The target is the N-terminal domain of a glutathione S-transferase from Gammaproteobacteria.

Target sequence: MATSPQNPAVVTRDDQEQEQVDRETDNLALYYYDTCPFCIRVLRTIERLRLKIELRDIRRVPAYREQLLQGGGSSTVPCLLIQKDDGSLDWLYESDAIMGYLEDRFA

Starting nanobody, numbered sequentially along the chain: EVQLVESGGGLVQPGGSLRLSCAASGFTFSIDFMGWFRQAPGQEREFVALIDLIEDYADYEDSAKGRFTISRDNAKNTVYLQMNSLKPEDTGVYFCAAVTGKGGSRDNFDYWGQGTQVTVSS

Folding the sequences together gives this model.
């Protein structure tokens, strides 16, 4: 068995529900790097919620770090970029806040 | 007040094993992550492994996968790094590090030990 009984359950959805969720995440992007401890928590939440969110690795792609710094005001990760319906951008810092937002919206 | 103390380093031949320990003391708040980094002479400190003490999972840098295992003993407030199939490239000072649980804006470990030397040489 690849998983233990104590791991949190991956969310299950029918195909139509999952297709809608995948459209609703089009407005999201996550700034991170792959060994950042709090980024890893957010990534595990994304996986558990079965979300398709664009990932922007700030250590592999220097332009992403510049976007994060100039747009959000800090190069700290994780940060979730949220494009609102009016075209404005919300830069959500703090892993707990990001995970709460994702749980509230998609759990 | 807060301390991380590494032990278990030493000299070992290629293919050998070592078990590093990191004992945490003086924390009056929860520790979210503990991890291991290593630094060879003239090089930057590099990530080796971490364990999430809240969500109970471990992650490893690529060359450590399958050879190293990070684990914990909560009763002793200690994490371990079991290093098997050691290679000369694993030589360096190994540092224990910890992160306490506030704010996702942190992307670095806040607390560091003094380091323990690991030398893999024939």
């Amino acid at each position: 068995m690849a998983t233990s009984p104590q791991n949190p359950a991956v969310v299950t959805r029918d195909d139509q529900e999952q297709e809608q969720v995948d459209r609703e995440t089009d407005n999201l992007a996550l700034y991170y790097y792959d060994t950042c401890p709090f980024c890893i928590r957010v990534l595990r939440t994304i996986e558990r919620l079965r979300l398709k969110i664009e990932l922007r690795d700030i250590r592999r792609v220097p332009a992403y770090r510049e976007q994060l710094l100039q747009g959000g005001g800090s190069s700290t990760v994780p940060c979730l970029l949220i494009q609102k319906d009016d075209g404005s951008l919300d830069w959500l810092y703090e892993s707990d806040a990001i995970m709460g937002y994702l749980e509230d919206r998609f759990a | 007040e807060v301390q991380l103390v590494e032990s278990g380093g030493g000299l070992v031949q290629p293919g050998g094993s070592l078990r590093l320990s990191c004992a945490a003391s003086g924390f009056t708040f929860s520790i979210d992550f503990m991890g291991w980094f290593r630094q060879a002479p003239g090089q930057e400190r590099e990530f080796v492994a971490l364990i999430d003490l809240i969500e109970d999972y471990a992650d490893y840098e690529d060359s450590a996968k399958g050879r190293f295992t990070i684990s914990r003993d909560n009763a002793k407030n200690t994490v371990y790094l079991q290093m098997n199939s050691l290679k000369p490239e694993d030589t360096g000072v190994y540092f224990c590090a910890a992160v306490t649980g506030k704010g996702g804006s942190r992307d670095n470990f806040d607390y560091w030990g003094q380091g323990t030397q690991v030398t893999v040489s024939s």

All structures and outcomes here are computed predictions, and none has been measured.

## Design 1: F33Y and G101L

The binder's Phe33, in CDR1, lies against target Pro37, Phe38 and Arg41, while Gly101, in CDR3, grazes Phe38. Relative to the starting nanobody, our first reference, F33Y with G101L is predicted to bind far worse. The complex cannot be modelled reliably, so either the added hydroxyl or the replacement of a flexible glycine could be responsible.

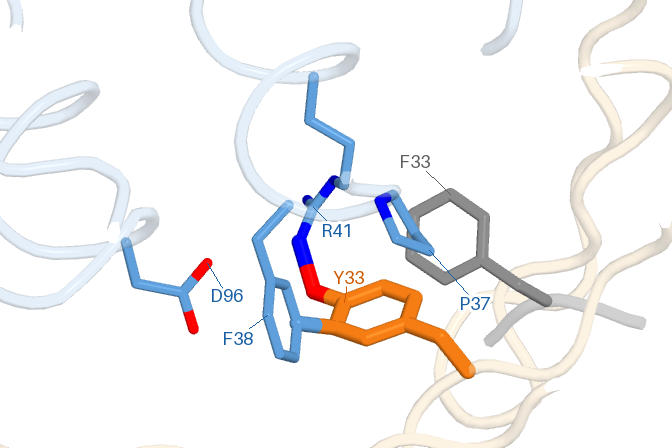
F33Y, with the old side chain gray, the new one orange, and target Pro37, Phe38, Arg41 and Asp96 blue. Here and below, any dashes link polar atoms that lie close in one sampled model; the text follows the consensus of the predictions, so the two can differ.

## Design 2: G103R

G103R replaces a CDR3 glycine that skims target Phe38 and Glu94. Predicted affinity is about level with the reference. The arginine finds no lasting partner, which may be why it adds nothing.

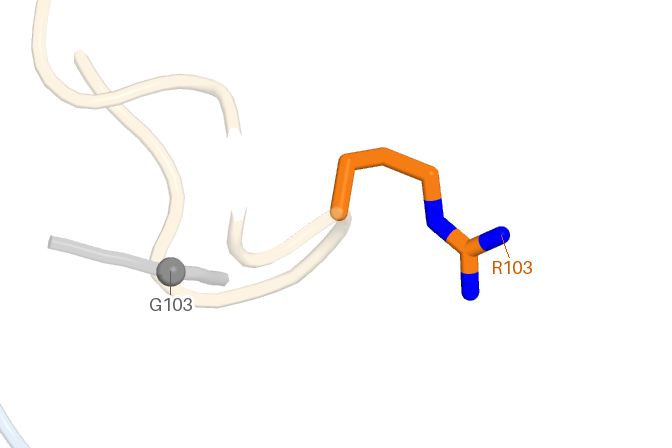
G103R, with the old binder overlaid on the new pose and no target residue close enough to draw.

## Design 3: S105R

Ser105, in CDR3, lightly touches target Thr76, Val77 and Glu94. With S105R, the modelled interaction keeps roughly the strength of the reference. Arg105 forms a salt bridge with Glu94, but the cost of desolvating and ordering a long side chain may cancel the benefit. Serine stays.

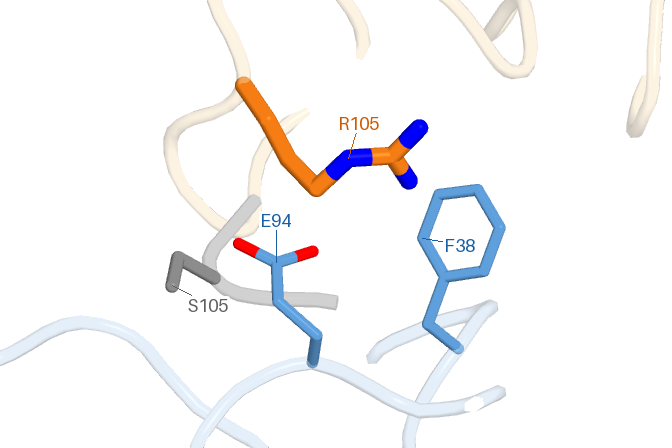
S105R near target Phe38 and Glu94, with the old binder overlaid on the new pose.

## Design 4: D32Q and E55D

Asp32, in CDR1, forms a salt bridge with target Arg41, and Glu55, in CDR2, leans on that arginine while pairing with target Arg44. The design with D32Q and E55D is predicted to bind better than the reference, and both mutations are carried forward.

Gln32 hydrogen-bonds to Arg41 and rests on target Phe38, while the shorter Asp55 keeps only the Arg44 bridge. Binder Asp59 and Val99 also gain contact with target Ile40 and Pro37, respectively. That suggests closer seating, though neither mutation can be credited alone.

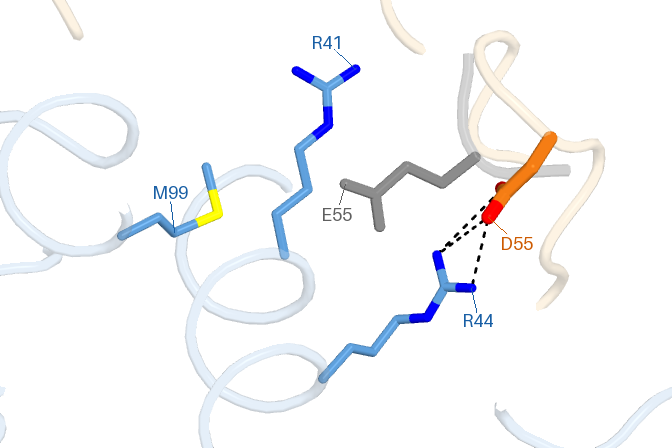
E55D with target Arg41, Arg44 and Met99.

## Design 5: F33W

F33W enlarges the binder ring that sits against target Pro37, Phe38 and Arg41. The predicted loss of affinity is large. No dependable binding geometry emerges, plausibly because an indole is too big for a space that suits a phenyl ring.

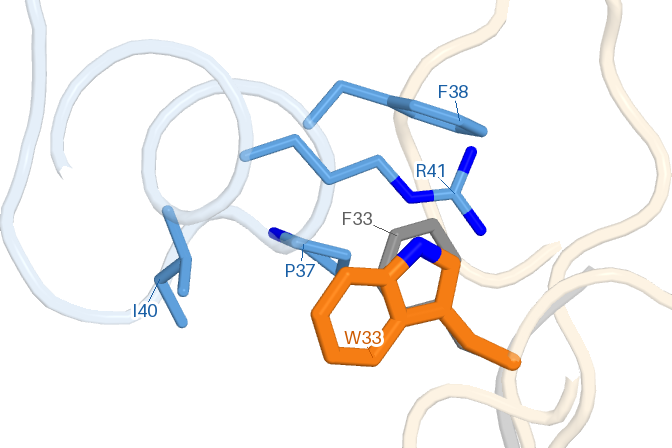
F33W with target Pro37, Phe38, Ile40 and Arg41.

## Design 6: D55Q and D107V

These mutations neutralize two binder acids. Asp55 pairs with target Arg44, while Asp107, in CDR3, contacts target Cys36 and Val77 and hydrogen-bonds to the latter's backbone. The interaction is expected to be far weaker than the reference's. The binder's placement becomes uncertain, and losing either polar interaction might account for that.

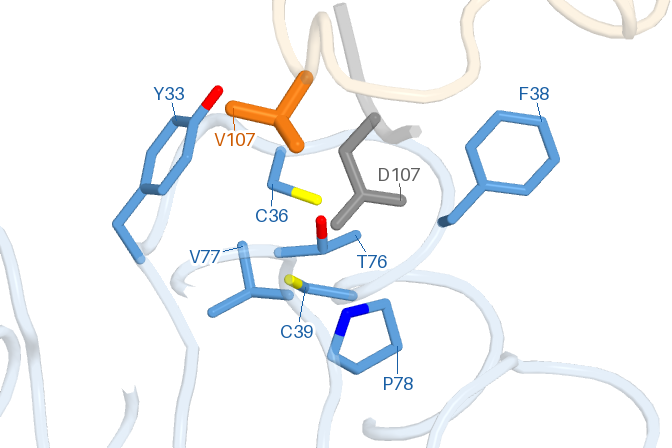
D107V amid target residues including Tyr33, Cys36 and Val77.

## Design 7: Y57I and V99I

Tyr57, in CDR2, covers target Ile40 and Arg44, and Val99, in CDR3, sits against target Pro37 and Phe38. With isoleucine at both positions, the nanobody is predicted to bind far worse than the reference. There is no trustworthy pose to distinguish a missing ring at 57 from crowding at 99.

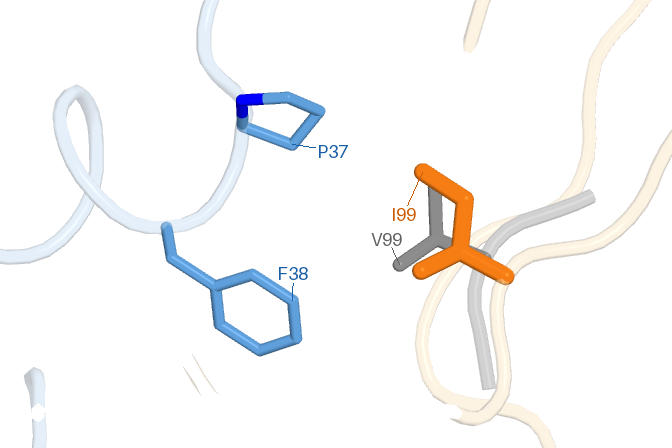
V99I with target Pro37 and Phe38.

## Design 8: N108L

N108L replaces a CDR3 asparagine that only brushes target Tyr33 and Arg59. Predicted affinity falls. Leucine retains just the glancing contact with Tyr33. Such marginal contacts hardly explain the loss, though the amide may help organize the loop.

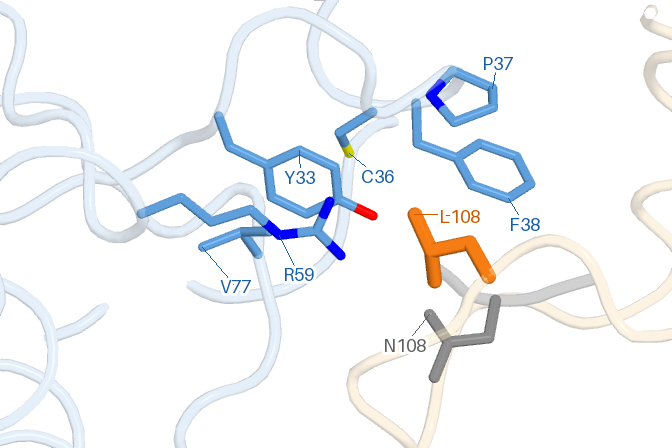
N108L amid target residues including Tyr33, Pro37 and Arg59.

## Design 9: D52Q

Asp52, in CDR2, makes a salt bridge with target Arg41, and D52Q substitutes a longer, neutral amide. The computed interaction is much weaker than in the reference. The binder has no well-defined position, suggesting that hydrogen bonding cannot stand in for the short carboxylate.

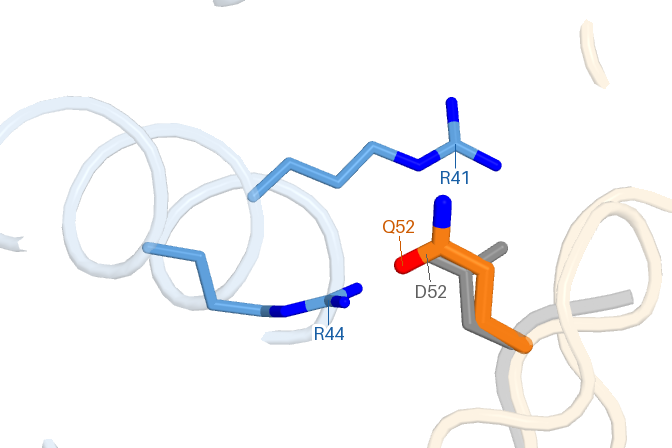
D52Q overlaid on the earlier design's pose, with target Arg41 and Arg44.

## Design 10: D52L

D52L exchanges the same partner of target Arg41 for a similarly branched but nonpolar residue. Relative to the reference, it is expected to bind far worse. Again the pose is unreliable, which points to the missing charge as a shared cause.

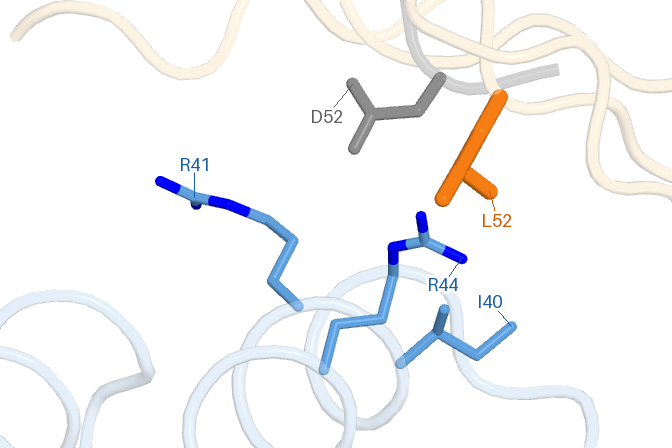
D52L with target Ile40, Arg41 and Arg44.

## Design 11: Y57F

Y57F removes the hydroxyl from the binder ring lying on target Ile40 and Arg44. Predicted affinity is essentially unchanged, so the reference keeps tyrosine. Phenylalanine preserves both contacts, although binder Asp59 slips off Ile40. The ring appears to do the work.

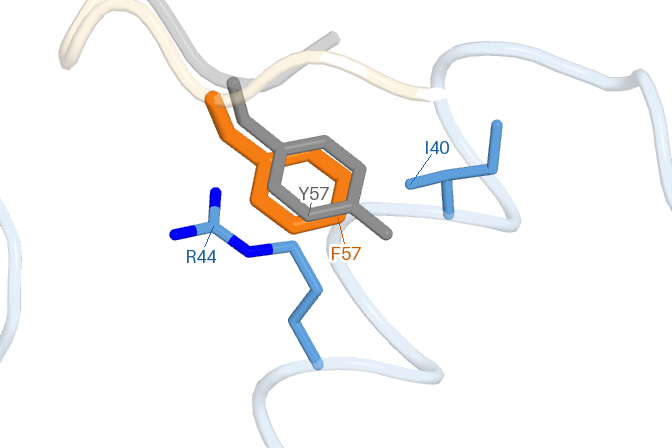
Y57F with target Ile40 and Arg44.

## Design 12: V99N

V99N puts an amide where the binder's valine meets target Pro37 and Phe38. The modelled interaction loses much of the reference's strength. Asn99 leaves Pro37 and scarcely reaches Phe38, presumably because these nonpolar rings offer a polar group little in return for shedding water.

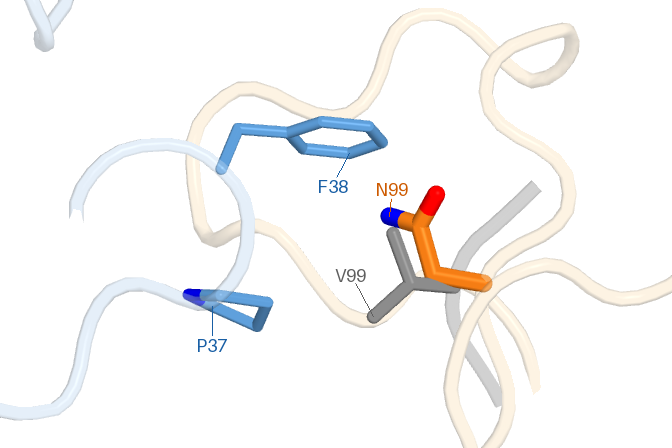
V99N with target Pro37 and Phe38.

## Design 13: L50F

Leu50, in CDR2, nestles against target Pro37 and Ile40. L50F is predicted to bind far worse than the reference. No convincing complex is obtained; the side chain is still hydrophobic, so size or shape is the likely problem.

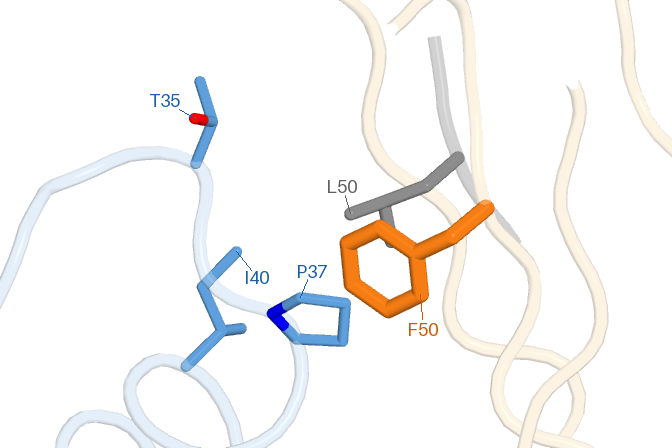
L50F with target Thr35, Pro37 and Ile40.

## Design 14: D52K

D52K reverses the charge of the binder aspartate paired with target Arg41. Predicted affinity drops sharply. The binding mode is unresolved, and although repulsion could contribute, the neutral replacements suggest that losing aspartate is enough.

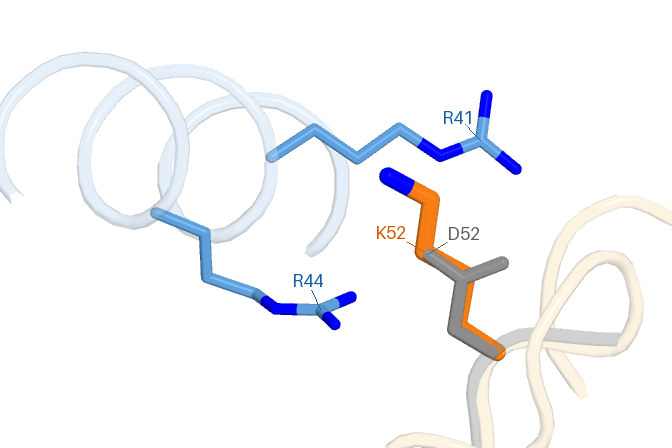
D52K overlaid on the earlier design's pose, with target Arg41 and Arg44.

## Design 15: S105D

In the current reference, binder Ser105 just grazes target Thr76 and Val77. With S105D, the computed interaction gains strength, and this becomes the reference.

Asp105 itself only brushes those residues and target Tyr33. However, the backbone of binder Gly104 now hydrogen-bonds to the Val77 backbone, and that of binder Arg106 to Tyr33. The benefit may therefore come from how CDR3 settles.

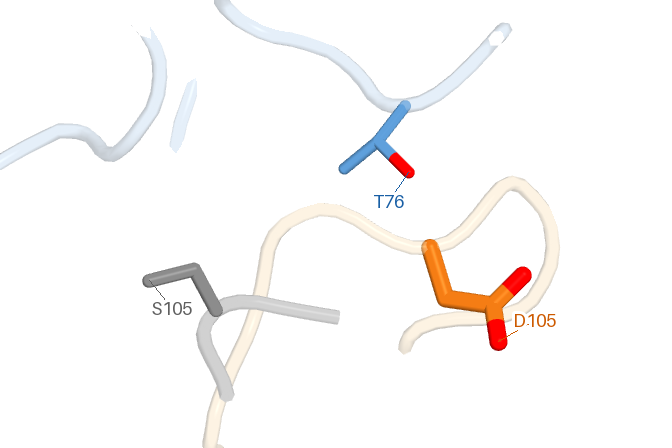
S105D near target Thr76, with the old binder overlaid on the new pose.

## Design 16: Y57F

Y57F again trims the binder tyrosine over target Ile40 and Arg44, now with Asp105 present. This design is predicted to bind better than the reference and replaces it.

The ring keeps its partners, and the contact changes lie in CDR3. The new hydrogen bonds from Gly104 and Arg106 disappear, while Asp105 settles against target Phe38 and Pro78 and bonds through its backbone to target Glu94. Local contacts do not explain why a previously neutral mutation helps; its value seems to depend on the rest of the binder.

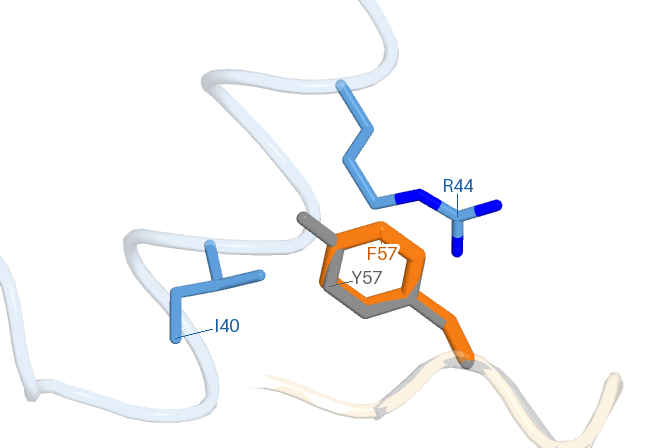
Y57F in the Asp105 background, with target Ile40 and Arg44.

## Design 17: F57V

F57V shrinks the binder side chain spanning target Ile40 and Arg44. The prediction is a loss of affinity. Valine reaches only Arg44, and binder Leu50 and Ile54 lose touch with target Ile40 and Arg41, respectively. A new salt bridge from binder Asp59 to Arg44 apparently cannot repay the lost packing.

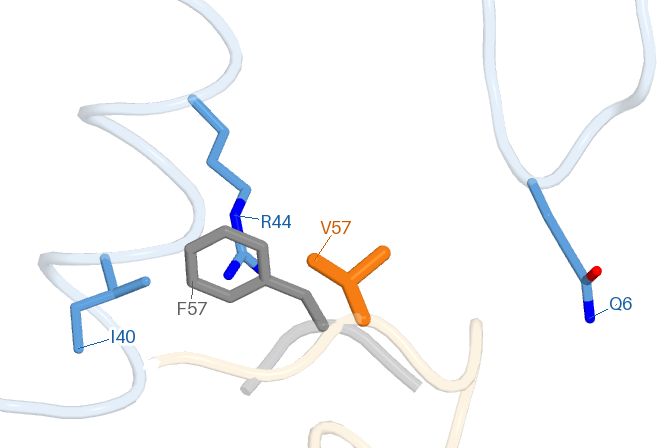
F57V with target Gln6, Ile40 and Arg44.

## Design 18: V99S

V99S makes the binder residue against target Pro37 and Phe38 smaller and polar. The interaction is predicted to weaken greatly against the reference. Ser99 merely skims Phe38, and binder Asp59 loses target Ile40. As with asparagine, lost hydrophobic contact is the likely cause.

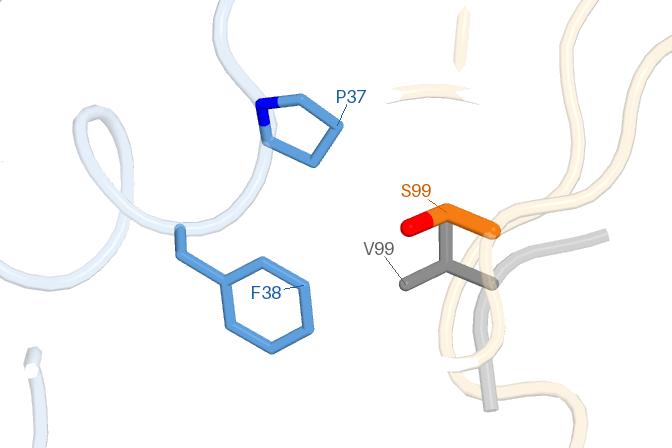
V99S with target Pro37 and Phe38.

## Design 19: D59T

Asp59, in CDR2, rests against target Ile40. Relative to the reference, D59T is predicted to bind better, and it is kept. Thr59 maintains that contact, although binder Leu50 loses its own with Ile40. A neutral side chain with a methyl group plausibly suits an isoleucine neighbour better than a carboxylate does.

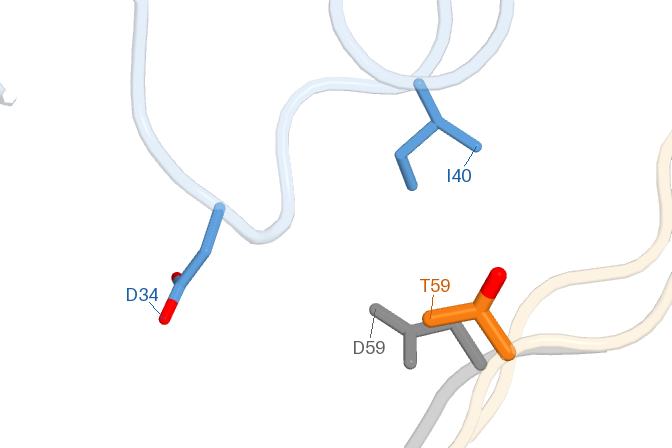
D59T with target Asp34 and Ile40.

## What this target wants from a binder

The best design carries D32Q, E55D, Y57F, D59T and S105D. It is predicted to bind far better than the starting nanobody, with a confidently modelled interface.

Final sequence: EVQLVESGGGLVQPGGSLRLSCAASGFTFSIQFMGWFRQAPGQEREFVALIDLIDDFATYEDSAKGRFTISRDNAKNTVYLQMNSLKPEDTGVYFCAAVTGKGGDRDNFDYWGQGTQVTVSS

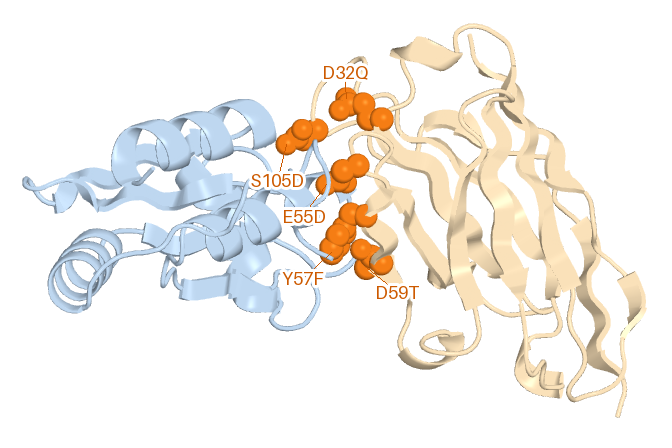
The final complex, with the target pale blue, the binder pale orange and the mutated side chains as orange spheres.

The predictions favor closely fitted nonpolar side chains over target Pro37, Phe38 and Ile40. In the binder, that means Phe33, Leu50 and Val99, an aromatic ring at 57, and threonine over aspartate at 59. Binder Phe47 and Phe109 also contact target Thr35 and Pro37, respectively, but are never varied.

Beside this patch, target Arg41 and Arg44 favor acidic partners. Binder Asp52 bridges to both in the final model and tolerates none of the replacements tried. Asp55 pairs with Arg44 and Gln32 hydrogen-bonds to Arg41, though their predicted benefit is seen only jointly.

In CDR3, aspartate is favored at 105, where it ends up hydrogen-bonded to target Ser95 despite the like charge of nearby Glu94. Asparagine is preferred to leucine at 108, where it finally hydrogen-bonds to target Tyr33.

The predictions argue against extra bulk at binder positions 33 and 50, polar residues at 99, giving up the ring at 57, and removing the negative charge at 52.